# Side-chain changes in a nanobody against a DUF306 protein

## The starting interface

The starting design is a nanobody modelled against the strands and neighbouring loops of a DUF306 domain-containing protein from Campylobacterota. All structures and effects described here are computed predictions of the interface, not measurements.

Target sequence: MLTSKTLITTLLVSLCTSYLTAQTKSVDLDEIDGNWHLRTMDGKEVRKARAILDFDAKHMRLSGFDGCNPISGELKKSADTRIFSKLSTTPSECRQSIHRYVRKRLHKTVKEGFTVTKAKQNGVEGILIKSASHELFLKWMSS

Starting nanobody: QVQLQESGGGLVQPGGSLRLSCAASGTTYGLIFSGWYRQAPGKERELVASILRRGDPIYAESVEGRFTISRDNVKNTLYLQMNSLKPEDTAMYYCRDFFFESWGQGTQVTVSS

Folding the sequences together gives this model.
């Protein structure tokens, strides 16, 4: 059954090709549905800003807190599988510099588009959000 | 499309307590992501507290430990329990629904000796 062995060899080459094309570790939104606390932004410790991202995968919505304001917006996917949104806010007083630092960069990150991967930083399991300009590490918030 | 009605404001002495309520009508899904703002005369409106879709609270630093936000999804009502009130808490308090982007009309809180 030489044809069967040839078919097996062809399948093995196809499996290797599939391995190469599946190396991007982006997660589905379903896998990150829920609340995530921002811990670092571009390597800077920012937990004091208390920023939170709330992914609603079922309704394709992002909500949360940008350090200064509650935020919400529709999630969209671009042709290159990046996720993005234009977040709306209700302006309010925002006095602390770390809170304003996070607000500015969070909005830019989400507007320009980002990818999400599972990650671990300093022993903490979380997600890494990366855009052209910024890198954010977030930890799951237990309900 | 969502109507919000605040109540529970009033005049109290320093150190007193009040409980604000905000009832939502026009939808069964109101106040899922909502909060309280306040505005004193001559000041910018500021966030006091909010509650996320999954129930996690966020507080302004000036009220943390004194105020508690909560939501009753059955009654479609948002609450703000305000304890240890100070004169600087004197303001008009507004309820906000962040998904529908709706405001209530406000309820006055006055803390004076």
């Amino acid at each position: 059954m030489l044809t069967s062995k040839t078919l097996i060899t062809t399948l093995l080459v196809s499996l290797c090709t599939s391995y190469l094309t599946a190396q991007t570790k982006s997660v589905d939104l379903d896998e990150i549905d829920g609340n995530w606390h921002l811990r670092t932004m571009d390597g800077k410790e920012v937990r004091k800003a208390r920023a939170i991202l709330d992914f609603d995968a079922k309704h394709m919505r992002l909500s949360g807190f940008d350090g200064c304001n509650p935020i919400s917006g529709e999630l969209k996917k671009s042709a290159d599988t990046r996720i993005f949104s234009k977040l709306s806010t209700t302006p309010s007083e925002c006095r602390q510099s770390i809170h304003r630092y996070v607000r500015k960069r969070l909005h830019k990150t989400v507007k320009e588009g980002f990818t999400v991967t599972k990650a671990k930083q300093n022993g903490v399991e979380g997600i890494l959000i990366k855009s052209a300009s910024h890198e954010l590490f977030l930890k799951w918030m237990s309900s | 499309q969502v109507q919000l009605q605040e109540s529970g404001g009033g005049l109290v002495q320093p150190g007193g307590s009040l409980r604000l309520s905000c009832a939502a009508s026009g939808t069964t899904y109101g106040l899922i992501f909502s909060g309280w703002y306040r505005q004193a005369p001559g000041k910018e409106r500021e966030l006091v507290a909010s509650i996320l879709r999954r129930g996690d609270p966020i507080y302004a630093e000036s009220v943390e430990g004194r105020f508690t936000i909560s939501r009753d999804n059955v009654k479609n009502t948002l609450y703000l329990q305000m304890n240890s009130l100070k004169p600087e808490d004197t303001a008009m308090y507004y309820c906000r629904d962040f998904f529908f982007e709706s405001w209530g009309q406000g309820t006055q809180v006055t803390v004076s000796s």

Numbering is sequential along each chain, with no antibody scheme, and residues belong to the nanobody unless marked as the target's.

In CDR2, Arg53 forms salt bridges with target Asp54 and Asp56, and Arg54 with target Asp33, while Leu52 and Ile58 rest against target Ile52 and Phe65, respectively. Phe33 of CDR1, framework Leu47 and Phe98 of CDR3 gather around target Pro70. Tyr37, Arg96 and Trp103 meet target Thr90.

## Around target Phe65 and Pro70

The first design carries Ile58Phe in CDR2, and predicted binding is weaker. Both side chains lie against target Phe65, so the larger ring finds no new partner and may simply fit less well. The starting design remains the running best.

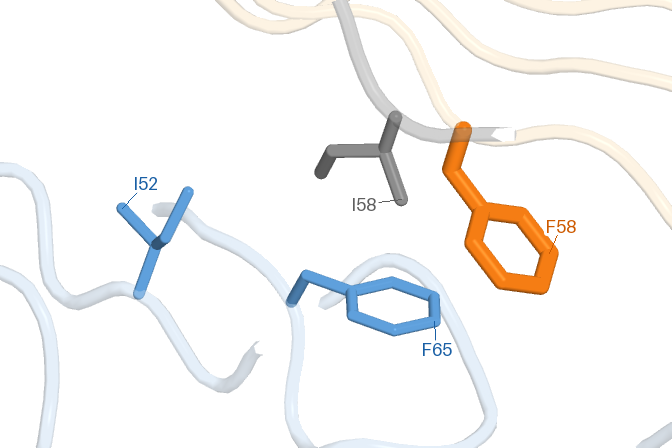
Ile58Phe beside target Ile52 and Phe65, with the old side chain in gray, the new one in orange and target residues in blue. These views use one predicted model apiece and draw its polar contacts as dashes; the discussion ignores those that don't recur across predictions.

With Phe98Leu in CDR3, computed binding goes down. Leucine still touches target Pro70 and adds a backbone hydrogen bond to target Ser72, but Phe33 loses target Gly64, and Phe99 loses target Ser63 and Ser72. The ring at 98 may help position its neighbours.

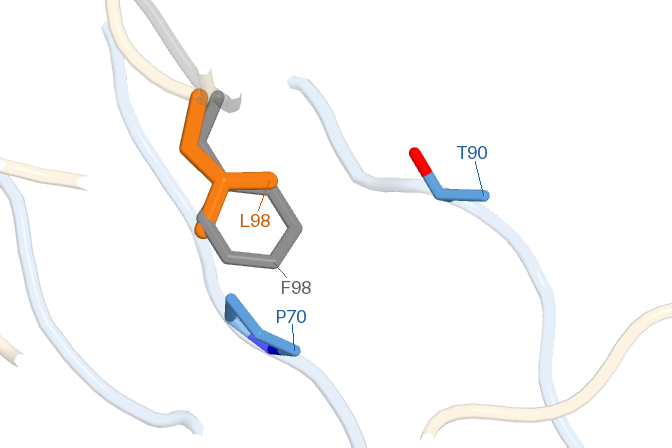
Phe98Leu with target Pro70 and Thr90.

Phe98Arg is expected to reduce affinity sharply. The nanobody can no longer be placed reliably, so its new contacts are unknown. A charged group is plausibly a poor substitute for a ring lying on nonpolar target Pro70.

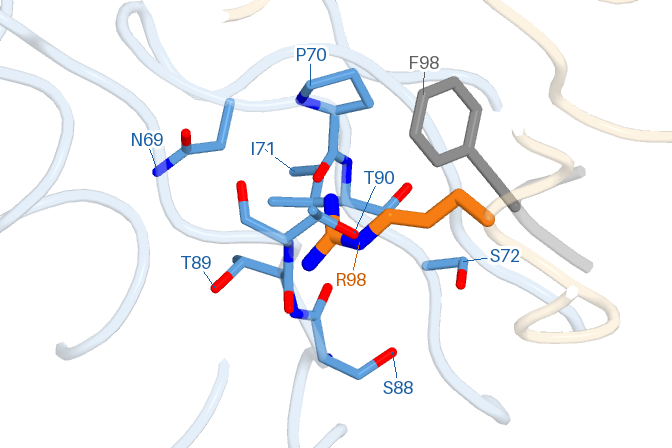
Phe98Arg laid onto the earlier pose, near target Pro70, Ser72 and Thr90.

## CDR2 and the neighbouring loops

Combining Arg54Glu and Asp56Glu in CDR2 with Arg96Asp in CDR3 makes the modelled interaction much weaker. No dependable arrangement emerges. Originally, Arg54 pairs with target Asp33, while Asp56 and Arg96 hydrogen-bond to target Asn35 and Thr90. Glutamate at 54 could repel the target's acids, though no single change can be blamed.

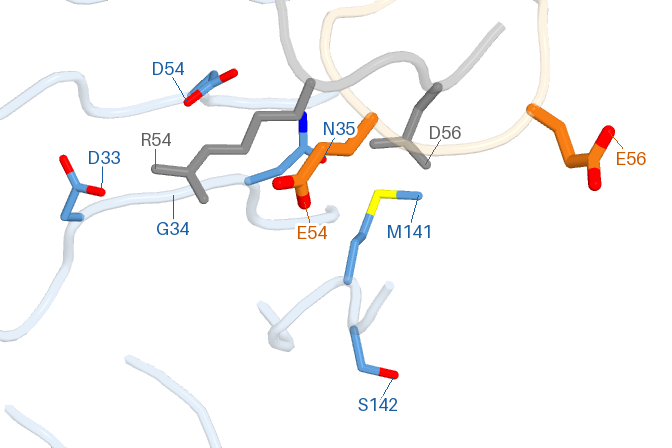
Arg54Glu and Asp56Glu with target Asp33, Asn35, Asp54 and Met141.

Predicted binding is weaker with Ile58Tyr. Tyrosine keeps the contact with target Phe65, but framework Glu61 loses its hydrogen bond to target Gln96, and Glu64 its salt bridge to target Arg50. Both aromatic replacements suggest that this site suits a smaller side chain.

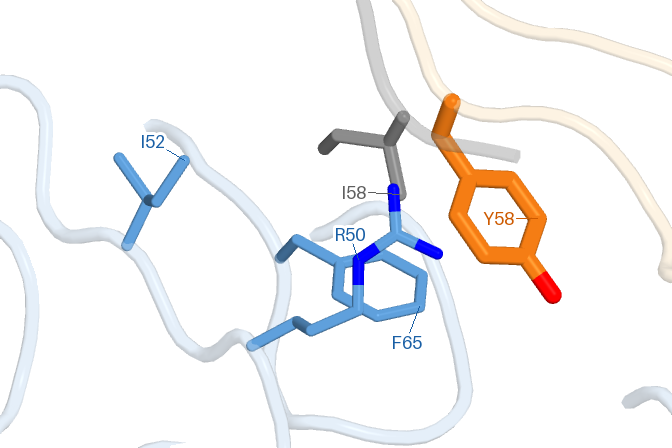
Ile58Tyr with target Arg50, Ile52 and Phe65.

The next design joins Leu31Gly and Phe33His in CDR1 with Arg54Tyr, and computed binding goes down. Position 31 has no lasting contact in either form. His33 hydrogen-bonds to target Ser63 but covers less of the surface than phenylalanine. Tyr54 leans on target Asp54 and gives up the salt bridge to target Asp33. These effects cannot be separated.

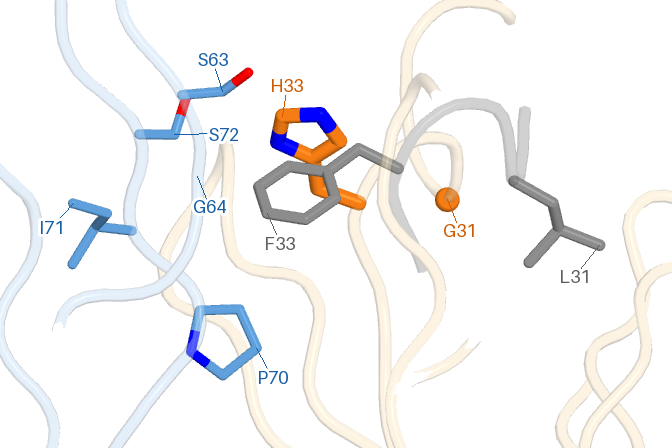
Phe33His and Leu31Gly with target Ser63, Gly64, Pro70 and Ser72.

Together, Ser50Asn, Arg54Gly and Arg96Gly greatly weaken predicted binding. The model finds no trustworthy placement. Ser50, in CDR2, only grazes target Pro70 beforehand, whereas the glycines remove side chains that engage target Asp33 and Thr90. Any of the three changes could contribute.

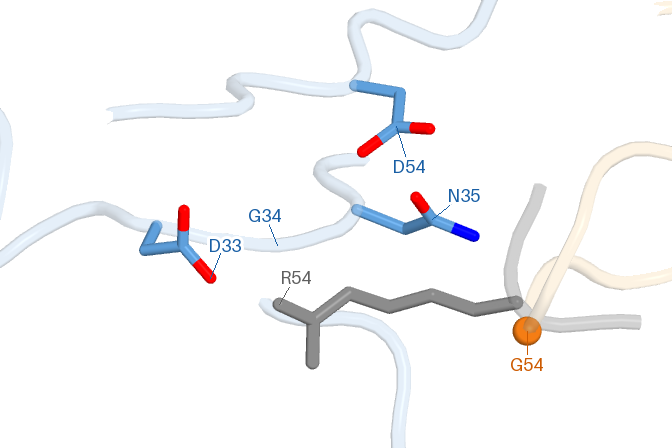
Arg54Gly laid onto the earlier pose, near target Asp33, Gly34, Asn35 and Asp54.

With Pro57Thr in CDR2, the modelled interaction gets much stronger, and this design becomes the running best. Direct contact hardly explains it: proline has no stable partner, and threonine only brushes target Arg50.

Elsewhere, Tyr37 gains a hydrogen bond to target Asn69, framework Arg45 pairs backbone to backbone with target Glu93, and Leu52 reaches target Pro70. Arg54 now bridges both target Asp33 and Asp54, and takes over from Arg53 a hydrogen bond to the backbone of target Phe55. Some contacts go, including the hydrogen bond from Arg96 to target Thr90. Proline restricts the backbone, so replacing it may let the nanobody settle differently.

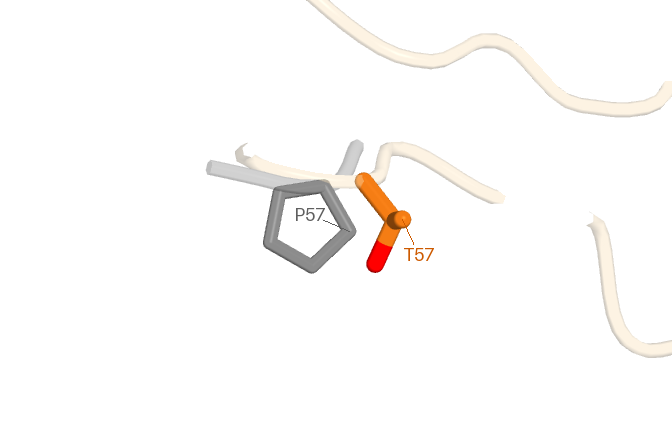
Pro57Thr, with no target residue close enough to be drawn.

## The acidic patch and the CDR3 contacts

On the Thr57 background, Arg54Tyr sends computed binding down steeply. Tyrosine hydrogen-bonds to target Asp33 and touches target Gly34 and Asp54, but the salt bridges and the bond to target Phe55 disappear. A neutral hydrogen-bond donor apparently cannot replace a positive charge between these carboxylates.

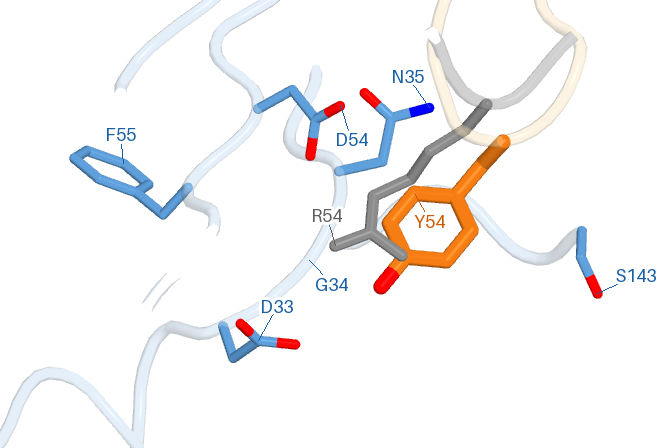
Arg54Tyr with target Asp33, Gly34, Asp54 and Phe55.

Arg54Asn is expected to reduce affinity greatly. The short amide retains only a contact with target Asn35. Large and small neutral residues both fare poorly here, which points to arginine's charge and reach as the useful properties.

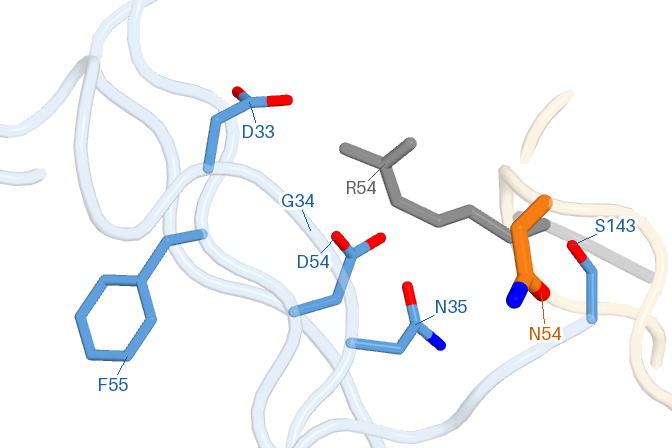
Arg54Asn with target Asp33, Asn35 and Asp54.

In CDR3, the combination of Arg96Leu, Phe98Tyr and Phe99Tyr weakens the modelled interaction. Leu96 sits against target Thr90 and Tyr98 stays on target Pro70, but Tyr99 only skims target Arg61, on which phenylalanine rested. The framework hydrogen bonds to target Asn69 and Glu93 also vanish, suggesting a shift beyond the loop itself.

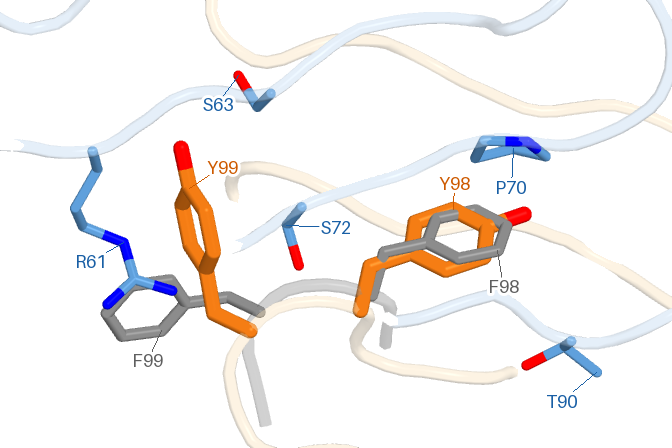
Phe98Tyr and Phe99Tyr with target Arg61, Ser63, Pro70 and Ser72.

Computed binding goes down with Arg53Thr. Arginine's salt bridges to target Asp54 and Asp56 give way to glancing contact with target Asp54 and Ser63. Phe99 regains target Ser63 and Ser72, but this apparently does not repay the lost charge pairing.

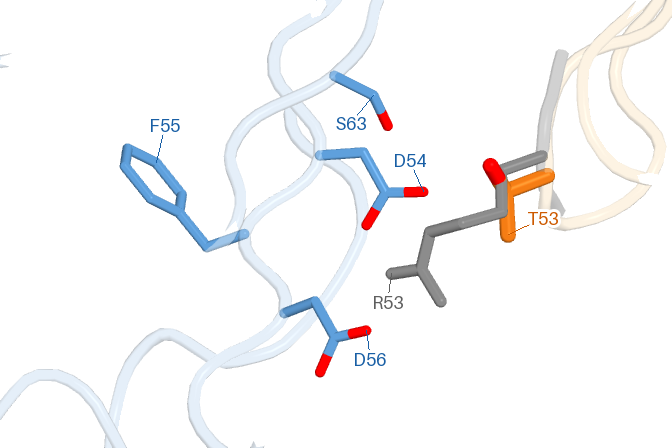
Arg53Thr with target Asp54, Asp56 and Ser63.

A design with Leu52Gly, Arg54Tyr and Asp56Gln has far weaker predicted binding. Glycine abandons leucine's nonpolar contacts with target Ile52, Phe65 and Pro70, and Tyr54 forms no salt bridges. Gln56 preserves the hydrogen bond to target Asn35. Since Arg54Tyr is very costly alone, the effect of the other two is uncertain.

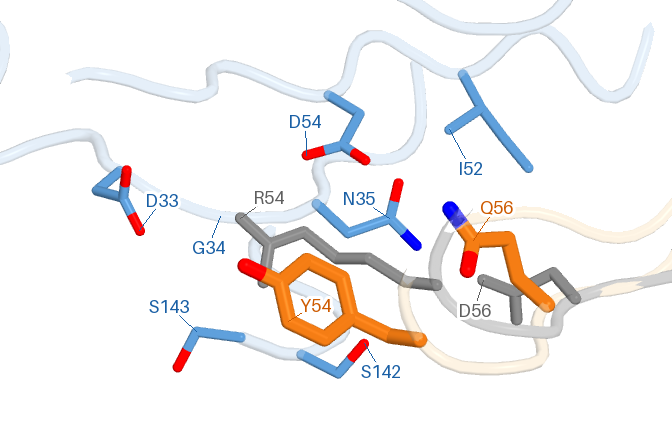
Arg54Tyr and Asp56Gln with target Asp33, Asn35, Asp54 and Ser143.

When Gly30Pro in CDR1 accompanies Arg54Tyr and Phe99Leu, the modelled interaction gets much weaker. Neither residue at 30 holds a target contact, and Leu99 only brushes target Arg61 and Ser72. Tyr54 again trades salt bridges for a hydrogen bond to target Asp33, which may be enough to explain the drop.

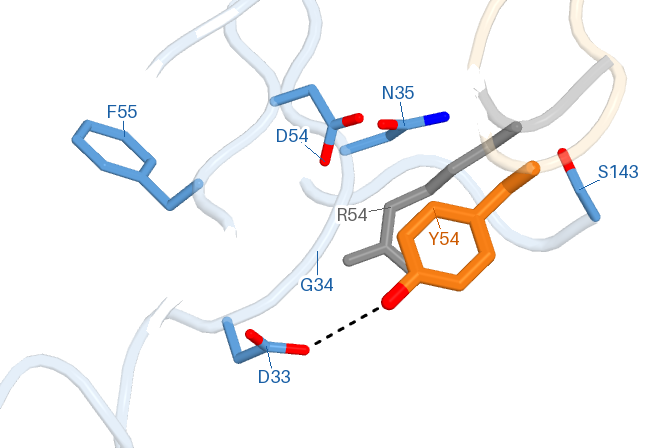
Arg54Tyr with target Asp33, Gly34, Asn35 and Asp54.

## The surface around target Ser63, Pro70 and Ser88

Thr57Val, Phe98Val and Glu101Met are together expected to reduce affinity. Val57 loses the faint touch on target Arg50, Val98 still meets target Pro70, and Met101 in CDR3 lies more fully against target Ser88 than glutamate did. These contacts do not explain the decline, although a cost from losing the ring at 98 would agree with Phe98Leu.

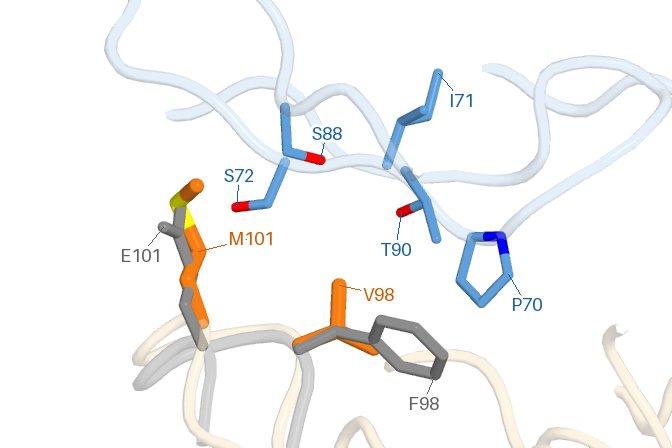
Phe98Val and Glu101Met with target Pro70, Ser88 and Thr90.

With Phe33His, Asp56Val and Phe99Leu, computed binding goes up, and all three join Thr57 in the running best. His33 leaves target Pro70, lies against target Ser63 and Gly64, and hydrogen-bonds to the backbone of target Ile71. Val56 exchanges the hydrogen bond to target Asn35 for light contact with target Asn35, Ile52 and Met141. Leu99 keeps target Arg61, and Arg96 recovers its hydrogen bond to target Thr90.

A polar ring may suit the exposed target backbone, but no change is isolated here. His33 and Leu99 each also appear in an earlier design with weaker predicted binding, where Arg54Tyr may have masked their effects.

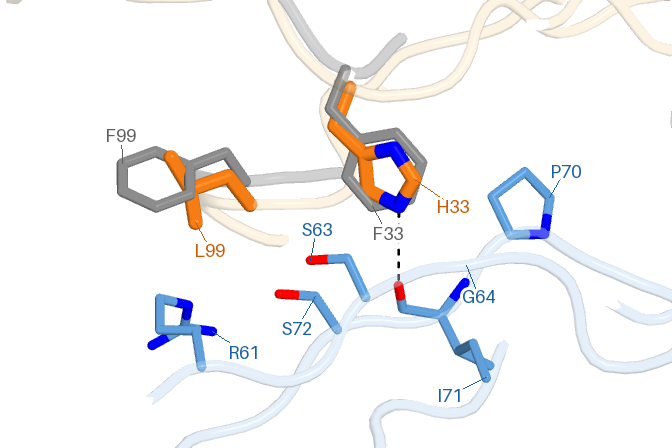
Phe33His and Phe99Leu with target Arg61, Ser63, Gly64 and Ile71.

Adding Ser50Arg, Phe98Tyr and Leu99Ile makes predicted binding far weaker. The complex is too uncertain for new contacts to be read. Beforehand, Ser50 and Phe98 both touch target Pro70, and Leu99 touches target Arg61. Tyr98 allowed a defined complex earlier, so crowding by the long Arg50 is a plausible but unproven cause.

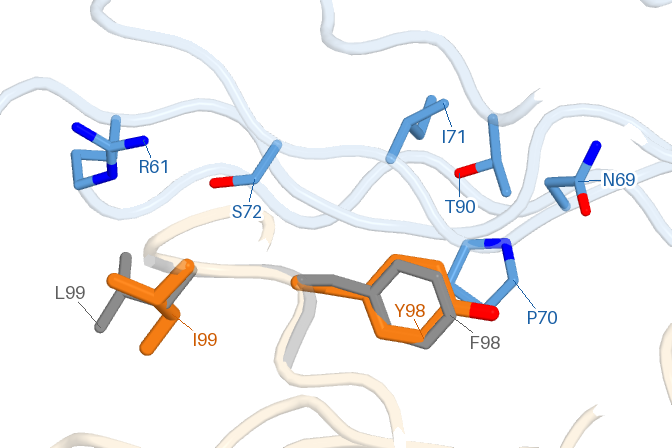
Phe98Tyr and Leu99Ile laid onto the earlier pose, near target Arg61, Pro70 and Ser72.

## The interface as a whole

The best design overall carries Phe33His, Asp56Val, Pro57Thr and Phe99Leu. Its interface is modelled with confidence, and its predicted binding is far stronger than that of the starting design.

Final nanobody: QVQLQESGGGLVQPGGSLRLSCAASGTTYGLIHSGWYRQAPGKERELVASILRRGVTIYAESVEGRFTISRDNVKNTLYLQMNSLKPEDTAMYYCRDFLFESWGQGTQVTVSS

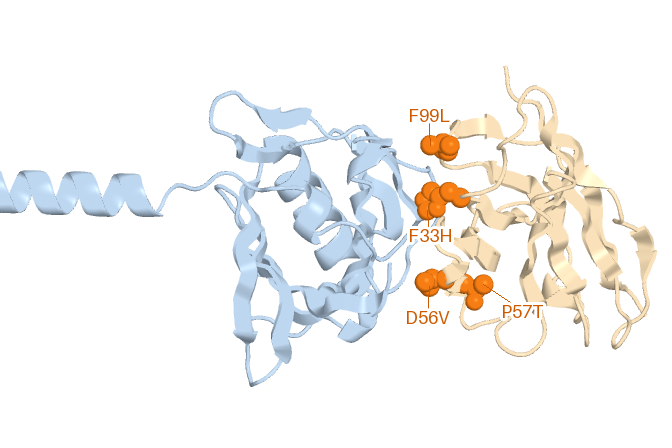
The final complex, with the target in pale blue, the nanobody in pale orange and the side chains that differ from the start as orange spheres.

The predictions favor arginine at both 53 and 54, facing the acidic patch of target Asp33, Asp54 and Asp56. Around target Pro70 they favor nonpolar Leu47, Leu52 and Phe98 with a small Ser50, and against target Phe65 they prefer Ile58 to an aromatic ring. Tyr37, Arg96 and Trp103 hold target Thr90, while framework hydrogen bonds reach target Asn69 and Glu93.

Threonine in place of proline at 57 gives the clearest predicted gain, probably through loop shape. His33, Val56 and Leu99 are supported only as a set. The predictions argue against removing the positive charge at 53 or 54, putting an aliphatic or charged residue at 98 and, less certainly, enlarging the side chain at 50.